The target is a CoA-binding protein from Bradymonas sediminis.

Target sequence: MNDAQITELLKKSKNVAVVGASTNPDKSSHKIPAYLLRSGFNIIPVHPKAEEIFGQRAYPSLQDIPVPVDIVDIFRPEPEIPDIAREAIAINAPVVWVQKGLKSQEAAQIAKDAGVTYFEDVCLGATVKRLGLGPDGDAK

Starting nanobody, numbered sequentially along the chain: QVQLQESGGGLVQAGGSLRLSCAASGSSVRYNDVTWYRQAPGKQREWVATMEFTGAKNYASSVEGRFTLSRDNAKNTVYLQMNSLKPEDTAVYYCNLEKRGDEYWGQGTQVTVSS

In silico complex, binder last:
Amino acid sequence: MNDAQITELLKKSKNVAVVGASTNPDKSSHKIPAYLLRSGFNIIPVHPKAEEIFGQRAYPSLQDIPVPVDIVDIFRPEPEIPDIAREAIAINAPVVWVQKGLKSQEAAQIAKDAGVTYFEDVCLGATVKRLGLGPDGDAK
Amino acid sequence: QVQLQESGGGLVQAGGSLRLSCAASGSSVRYNDVTWYRQAPGKQREWVATMEFTGAKNYASSVEGRFTLSRDNAKNTVYLQMNSLKPEDTAVYYCNLEKRGDEYWGQGTQVTVSS
């Protein structure tokens, strides 16, 4: 996808489920979702134990989320990513976004076979900032 | 079960260097975040640096540019290279591994930087 296509996709997206969100504010899996929250997205943390992260209600699984999910944003180890992609498909999420530093050929194939838009090894927060969609309306 | 062992501490003159090691067993440093903290006598524990499982590295402003994280997945070990050490770096250094919301701590290693 080119920048114009990604911009349109992100402008249509509201609900972002973050699998592997962290309660620790010094970690990327906290900072990036917090940035996305300030950028106007509804961030839905997925965490095995926490009930709340960045002031947002957290859920133990994607299946527990009571609203449609537009983007499943993944901060989990590569061996777990294929199963998370399957869960994203099961809840009808149209986009799977695997964060910078993470790749999964298996998850990419799963998403392709299901007609789900797939990104990997790219930071969603940096992309939002670069495309001018951040909290100031731009990274100007 | 999950155990962490720090090593590499010691006494060093200001401006010197040390390399700390955090060796893990019972869990993988490849798939879990490893964080260094330090605590000086009479002070609260302070975050120093985090090696995220993705390879992302984050540093406290007080150590950025002087301390460097690295990781050896085969040895299941995270390293903290500490250069240009200052007396205010004197502390017990602890490593922490976070796994699925649970935290595991080592016993710590003493770093003493003399003037």

All structures here are computed, and each change in binding reflects how a model rates the predicted interface, not a measurement.

The first mutant has glycine in place of Asp33 in CDR1 and serine in place of Gly101 in CDR3. It is predicted to bind far worse than the starting design, with no reliable docking. Asp33 forms a salt bridge with target Lys27, whereas Gly101 only grazes target His47, so losing the charge pair is the likelier cause.

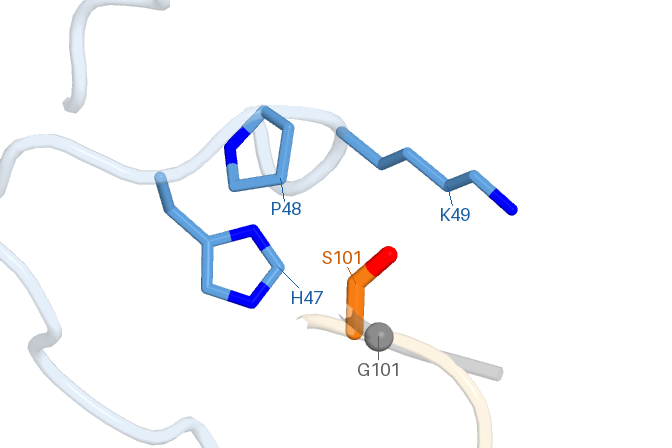
Serine in place of Gly101 near target His47, Pro48 and Lys49, with the old side chain gray, the new one orange and target residues blue. Only one of the repeated predictions is pictured each time, with dashes for its possible hydrogen bonds; the text counts only contacts that most of the models share.

Histidine in place of Phe53 in CDR2, with tyrosine in place of Gly101, comes out ahead in the prediction. His53 keeps phenylalanine's contacts with target Arg76, Pro77 and Leu102, and trades packing against target Phe75 for a hydrogen bond to its backbone. Tyr101 reaches where glycine cannot, lying against target Gly20, His47, Pro48 and Arg76 and hydrogen bonding to the Gly20 backbone. An unfavorable approach of binder Arg100 to target Arg76 also disappears. Either replacement could be responsible, and both carry forward in what is now the current lead.

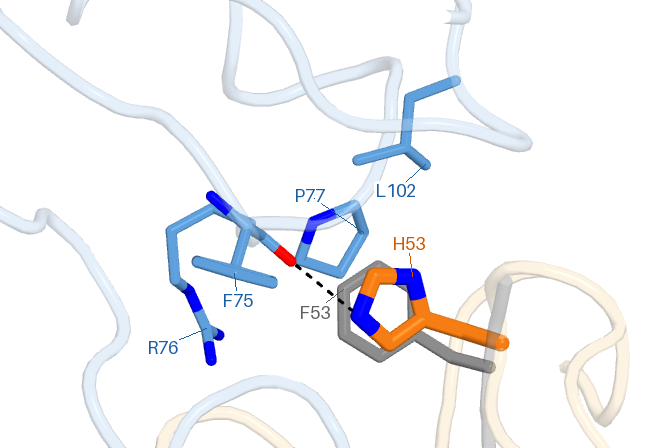
Histidine in place of Phe53, beside target Phe75, Arg76, Pro77 and Leu102.

With glutamate in place of Asp33 and leucine in place of Tyr101, the nanobody is far less likely to bind, by the model, and has no dependable pose. Glutamate keeps the charge but may be too long for the pairing with target Lys27, while leucine lacks tyrosine's flat ring and hydroxyl.

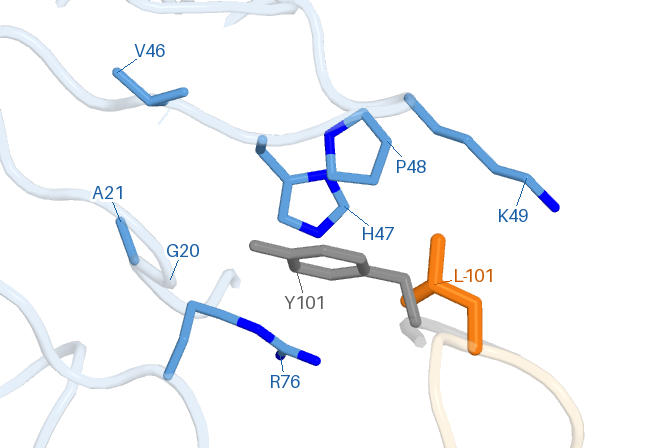
Leucine in place of Tyr101, near target Gly20, His47, Pro48 and Arg76.

Next come leucine in place of Tyr31 in CDR1 and tryptophan in place of Tyr101. This mutant falls behind in the prediction. Leu31 rests on target Pro79 just as tyrosine does. Trp101 still meets target His47, Pro48 and Arg76 but misses Gly20, and binder His53 loses contact with target Arg76 and Leu102. The larger ring may be nudging the nanobody out of position.

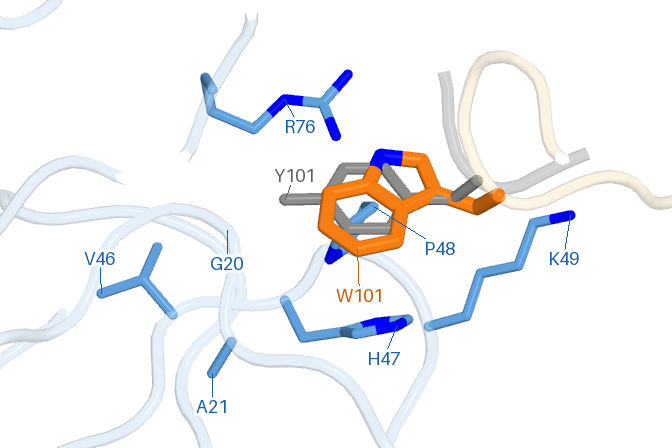
Tryptophan in place of Tyr101, near target Gly20, His47, Pro48 and Arg76.

Phenylalanine in place of His53 and alanine in place of Tyr101 are together predicted to be harmful. Phe53 packs as it does in the starting design, without the backbone hydrogen bond. Ala101 gives up all of tyrosine's contacts and touches only target Lys49, and binder Arg100 again sits close to the like-charged target Arg76. This largely undoes the earlier gains at the interface.

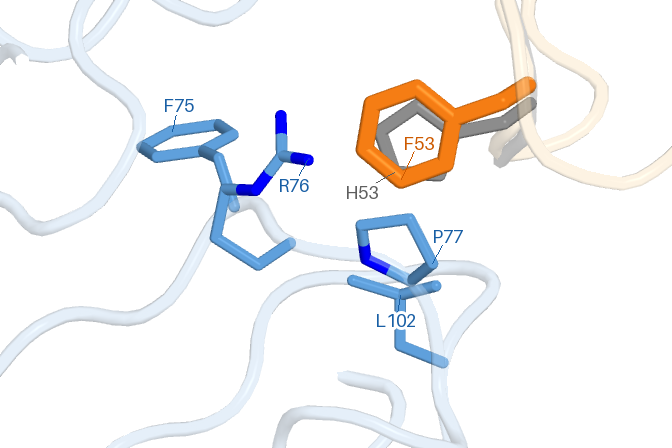
Phenylalanine in place of His53, beside target Phe75, Arg76, Pro77 and Leu102.

A mutant with arginine in place of Tyr31 and isoleucine in place of Tyr101 is predicted to bind much worse. The model cannot place it with confidence. Arginine brings a charge to the nonpolar contact with target Pro79, and branched isoleucine is probably a poor substitute for a ring against target His47 and Pro48.

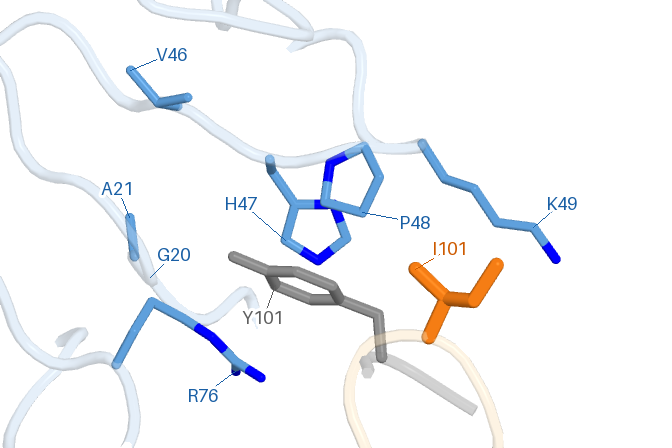
Isoleucine in place of Tyr101, near target Gly20, His47, Pro48 and Arg76.

Isoleucine in place of Thr54 in CDR2, plus glutamate in place of Tyr101, comes out behind in the prediction. Ile54 keeps threonine's contact with target Leu102. Glu101 leaves tyrosine's site for target Lys49, which loses its salt bridge with binder Asp102. Binder His53 slips off target Arg76 and Leu102, and binder Arg100 moves near Arg76 again. An acid seems not to make up for the ring, even with basic target residues nearby.

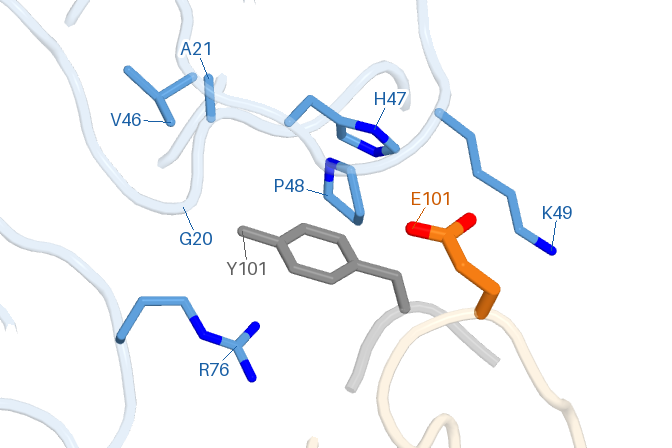
Glutamate in place of Tyr101, near target His47, Pro48, Lys49 and Arg76.

Putting tryptophan in place of His53 and glutamine in place of Glu98 in CDR3 is predicted to be very harmful, leaving no credible pose. Glu98 is the nanobody's other salt-bridge partner for target Lys27, and glutamine removes that charge. Tryptophan may also be too bulky for histidine's spot by the target Phe75 backbone.

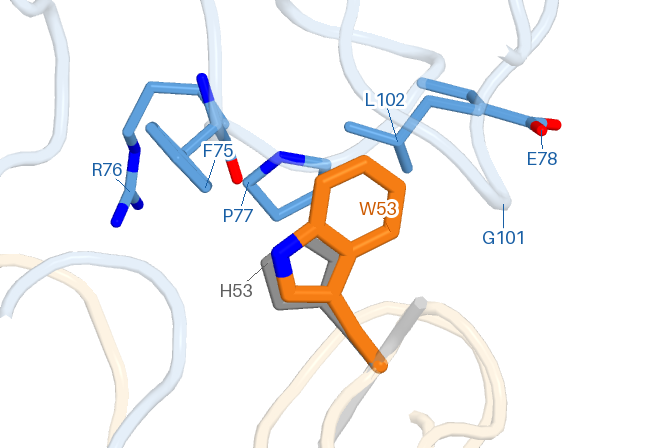
Tryptophan in place of His53, laid onto the earlier design's pose, near target Phe75, Arg76, Pro77 and Leu102.

Lysine in place of Tyr31, paired with isoleucine in place of Tyr101, lands far behind in the prediction. Docking is again uncertain. As in the arginine version, a positive charge faces target Pro79 while the ring at binder position 101 is gone, so the two effects remain entangled.

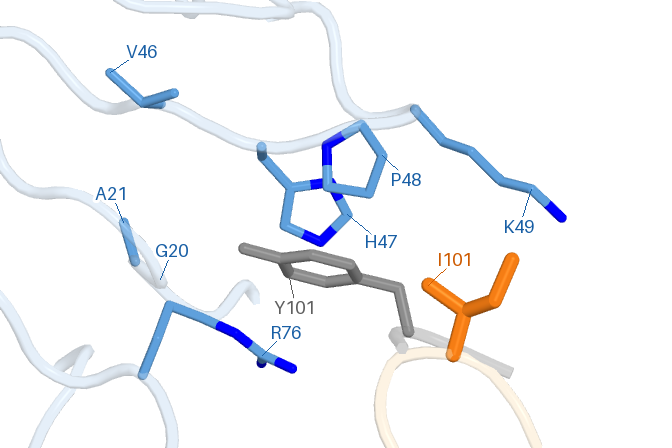
Isoleucine in place of Tyr101, with target Gly20, Val46, His47, Pro48 and Arg76.

Another mutant carries glutamate in place of Asp33 and glycine in place of Tyr101. By the model it is much less likely to bind, and no trustworthy complex emerges. Glycine forfeits tyrosine's packing, yet the starting design docks with glycine there. That casts suspicion on Glu33 and suggests that target Lys27 needs an acid of the right length.

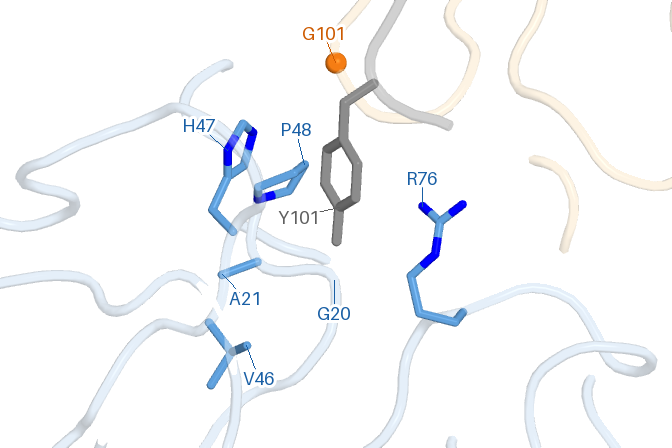
Glycine in place of Tyr101, near target Gly20, His47, Pro48 and Arg76.

With serine in place of Tyr31 and glutamine in place of Glu98, predicted binding is far worse and the pose is unresolved. Serine offers little surface to target Pro79, and glutamine cannot form a salt bridge with target Lys27. Both Gln98 mutants fare this way, which points toward the charge without isolating it.

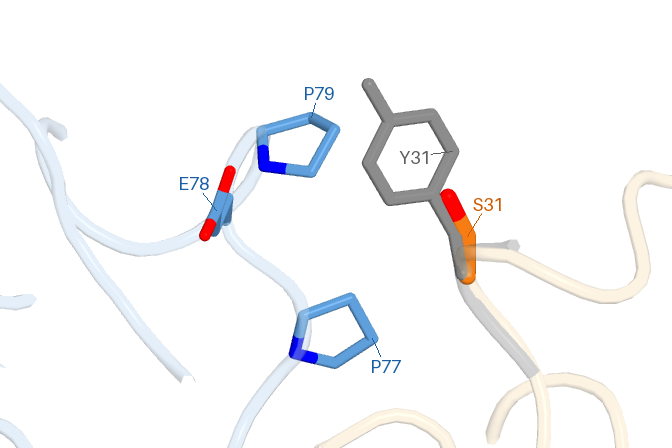
Serine in place of Tyr31, beside target Pro77, Glu78 and Pro79.

The model finds lysine in place of Glu52 in CDR2, with proline in place of Arg100 in CDR3, very harmful and gives no firm placement. Glu52 hydrogen bonds to both the side chain and backbone of target Ser28 and lies against target Lys27. Lysine would likely break those bonds and repel Lys27. Arg100 only brushes the target here, but proline could distort the loop carrying Tyr101.

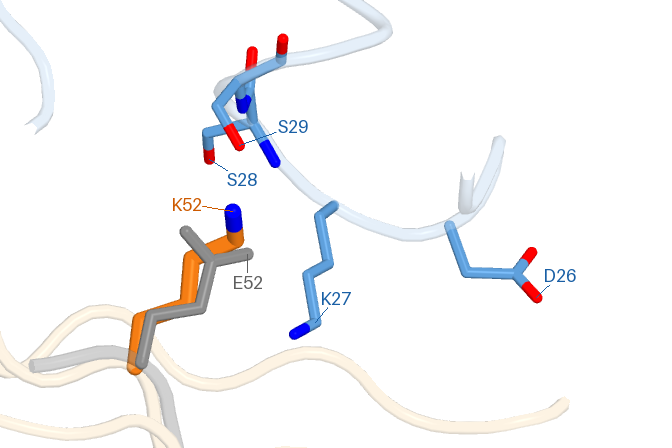
Lysine in place of Glu52, laid onto the earlier design's pose, near target Asp26, Lys27 and Ser28.

Arginine in place of His53, alongside tryptophan in place of Tyr101, is predicted to bind far worse, with no convincing docked structure. An earlier Trp101 mutant still docks, so Arg53 is the stronger suspect. It would put a positive charge where histidine lies against target Arg76.

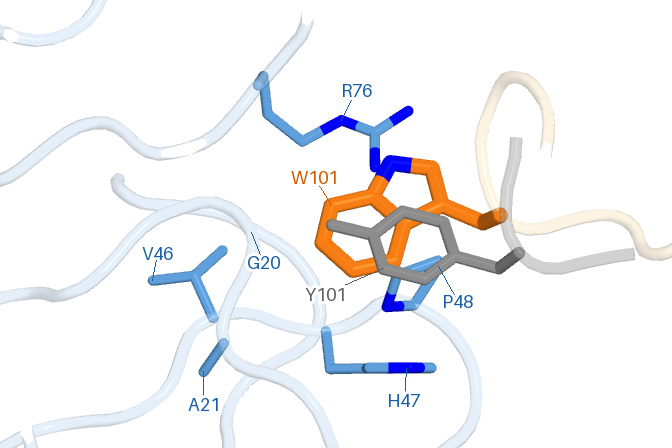
Tryptophan in place of Tyr101, with target Gly20, Val46, His47, Pro48 and Arg76.

Tyrosine in place of Glu52 and phenylalanine in place of His53 put the nanobody far behind in the prediction. It has no settled pose. Since other designs dock with Phe53, the likelier problem is Tyr52, whose bulky ring cannot mimic the carboxylate's hold on target Ser28.

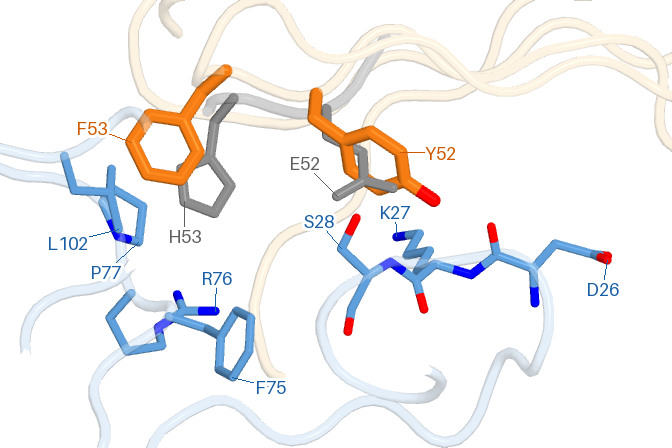
Tyrosine in place of Glu52 and phenylalanine in place of His53, laid onto the earlier design's pose, near target Lys27, Ser28, Phe75 and Arg76.

Leucine in place of Tyr31, this time with serine in place of Thr54, is predicted to be helpful. Leu31 maintains the nonpolar contact with target Pro79. Ser54 keeps threonine's contact with target Leu102 and adds target Gly101, perhaps because a smaller side chain lets the loops sit closer. The credit cannot be divided, and both replacements join the current lead. This also suggests that tryptophan was the trouble in the earlier Leu31 mutant.

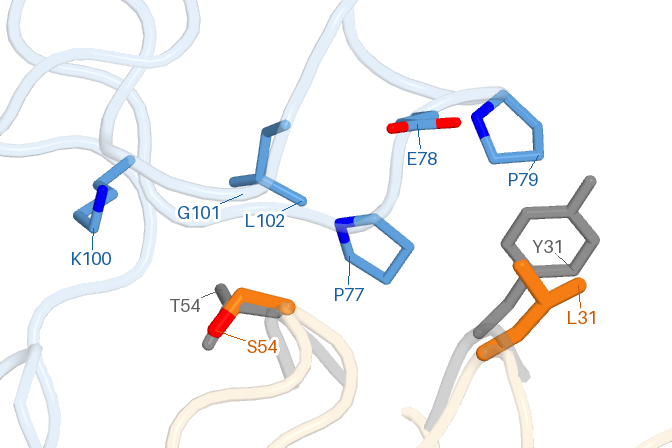
Leucine in place of Tyr31 and serine in place of Thr54, near target Pro79, Gly101 and Leu102.

The mutant with glutamine in place of Ala56 in CDR2 and valine in place of Asp102 in CDR3 is more likely to bind, by the model, and becomes the current lead. Gln56, like alanine, only skims target Ser28. Val102 makes no lasting target contact, and two salt bridges go, binder Asp102 with target Lys49 and binder Arg100 with target Glu80. The contacts do not explain the gain, though those bridges appear dispensable.

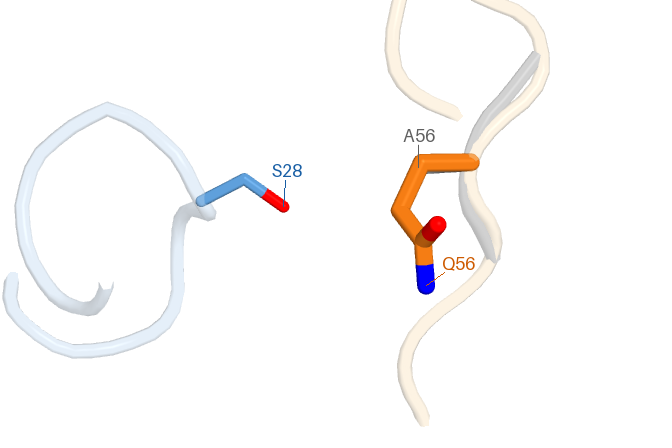
Glutamine in place of Ala56, beside target Ser28.

Threonine in place of Asn58 in CDR2, with phenylalanine in place of Tyr101, is predicted to bind worse. Asn58 lightly touches target Asp26, Ser28 and Lys31, while threonine only grazes Asp26. Phe101 packs against target His47, Pro48 and Arg76 just like Tyr101, which in the current lead no longer shows the Gly20 hydrogen bond. The missing hydroxyl or the lost light contacts may matter, but neither is a clear explanation.

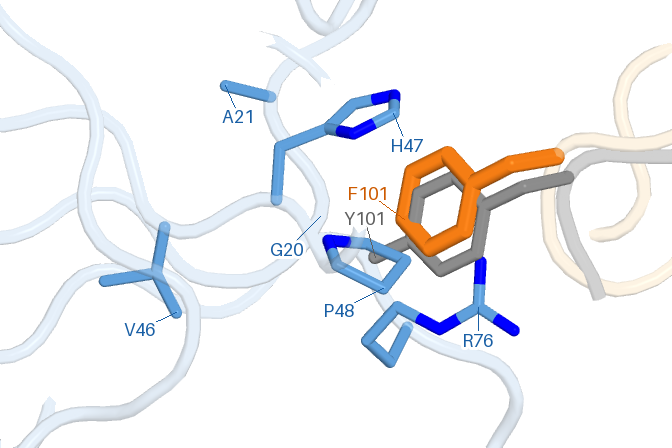
Phenylalanine in place of Tyr101, near target Gly20, His47, Pro48 and Arg76.

The best design overall therefore carries Leu31, His53, Ser54, Gln56, Tyr101 and Val102. It has a confidently modelled interface and is predicted to bind far better than the starting nanobody.

Final sequence: QVQLQESGGGLVQAGGSLRLSCAASGSSVRLNDVTWYRQAPGKQREWVATMEHSGQKNYASSVEGRFTLSRDNAKNTVYLQMNSLKPEDTAVYYCNLEKRYVEYWGQGTQVTVSS

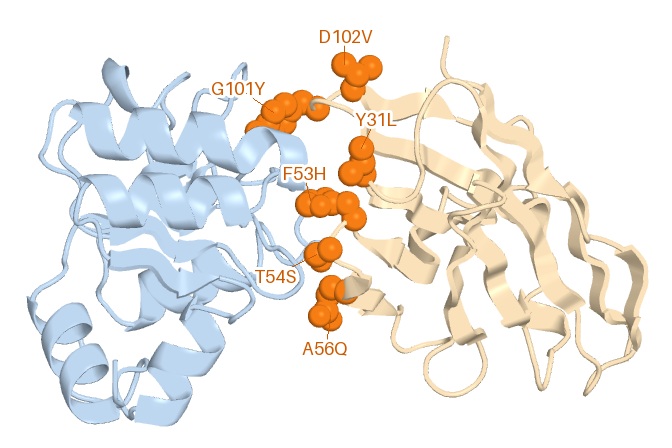
The whole final complex, with the target pale blue, the binder pale orange and side chains that differ from the start as orange spheres.

For this target, the predictions favor acidic side chains around its Lys27 and Ser28. Binder Asp33 and Glu98 pair with the lysine and Glu52 hydrogen bonds to the serine, while framework Trp47 rests against target Asp26. They also favor two rings: tyrosine at binder position 101, against target His47, Pro48 and Arg76, and histidine at 53, bonding to the target Phe75 backbone and packing against Arg76, Pro77 and Leu102. Leucine or tyrosine at binder position 31 suits target Pro79, and a small serine at 54 fits beside target Gly101 and Leu102.

The predictions argue against altering the three acids, even by lengthening Asp33, and against any tested substitute for Tyr101. They also disfavor positive or very small side chains at 31, and arginine or tryptophan at 53. Salt bridges to target Lys49 and Glu80 look optional. Because every mutant pairs two replacements, these preferences for individual positions remain inferences.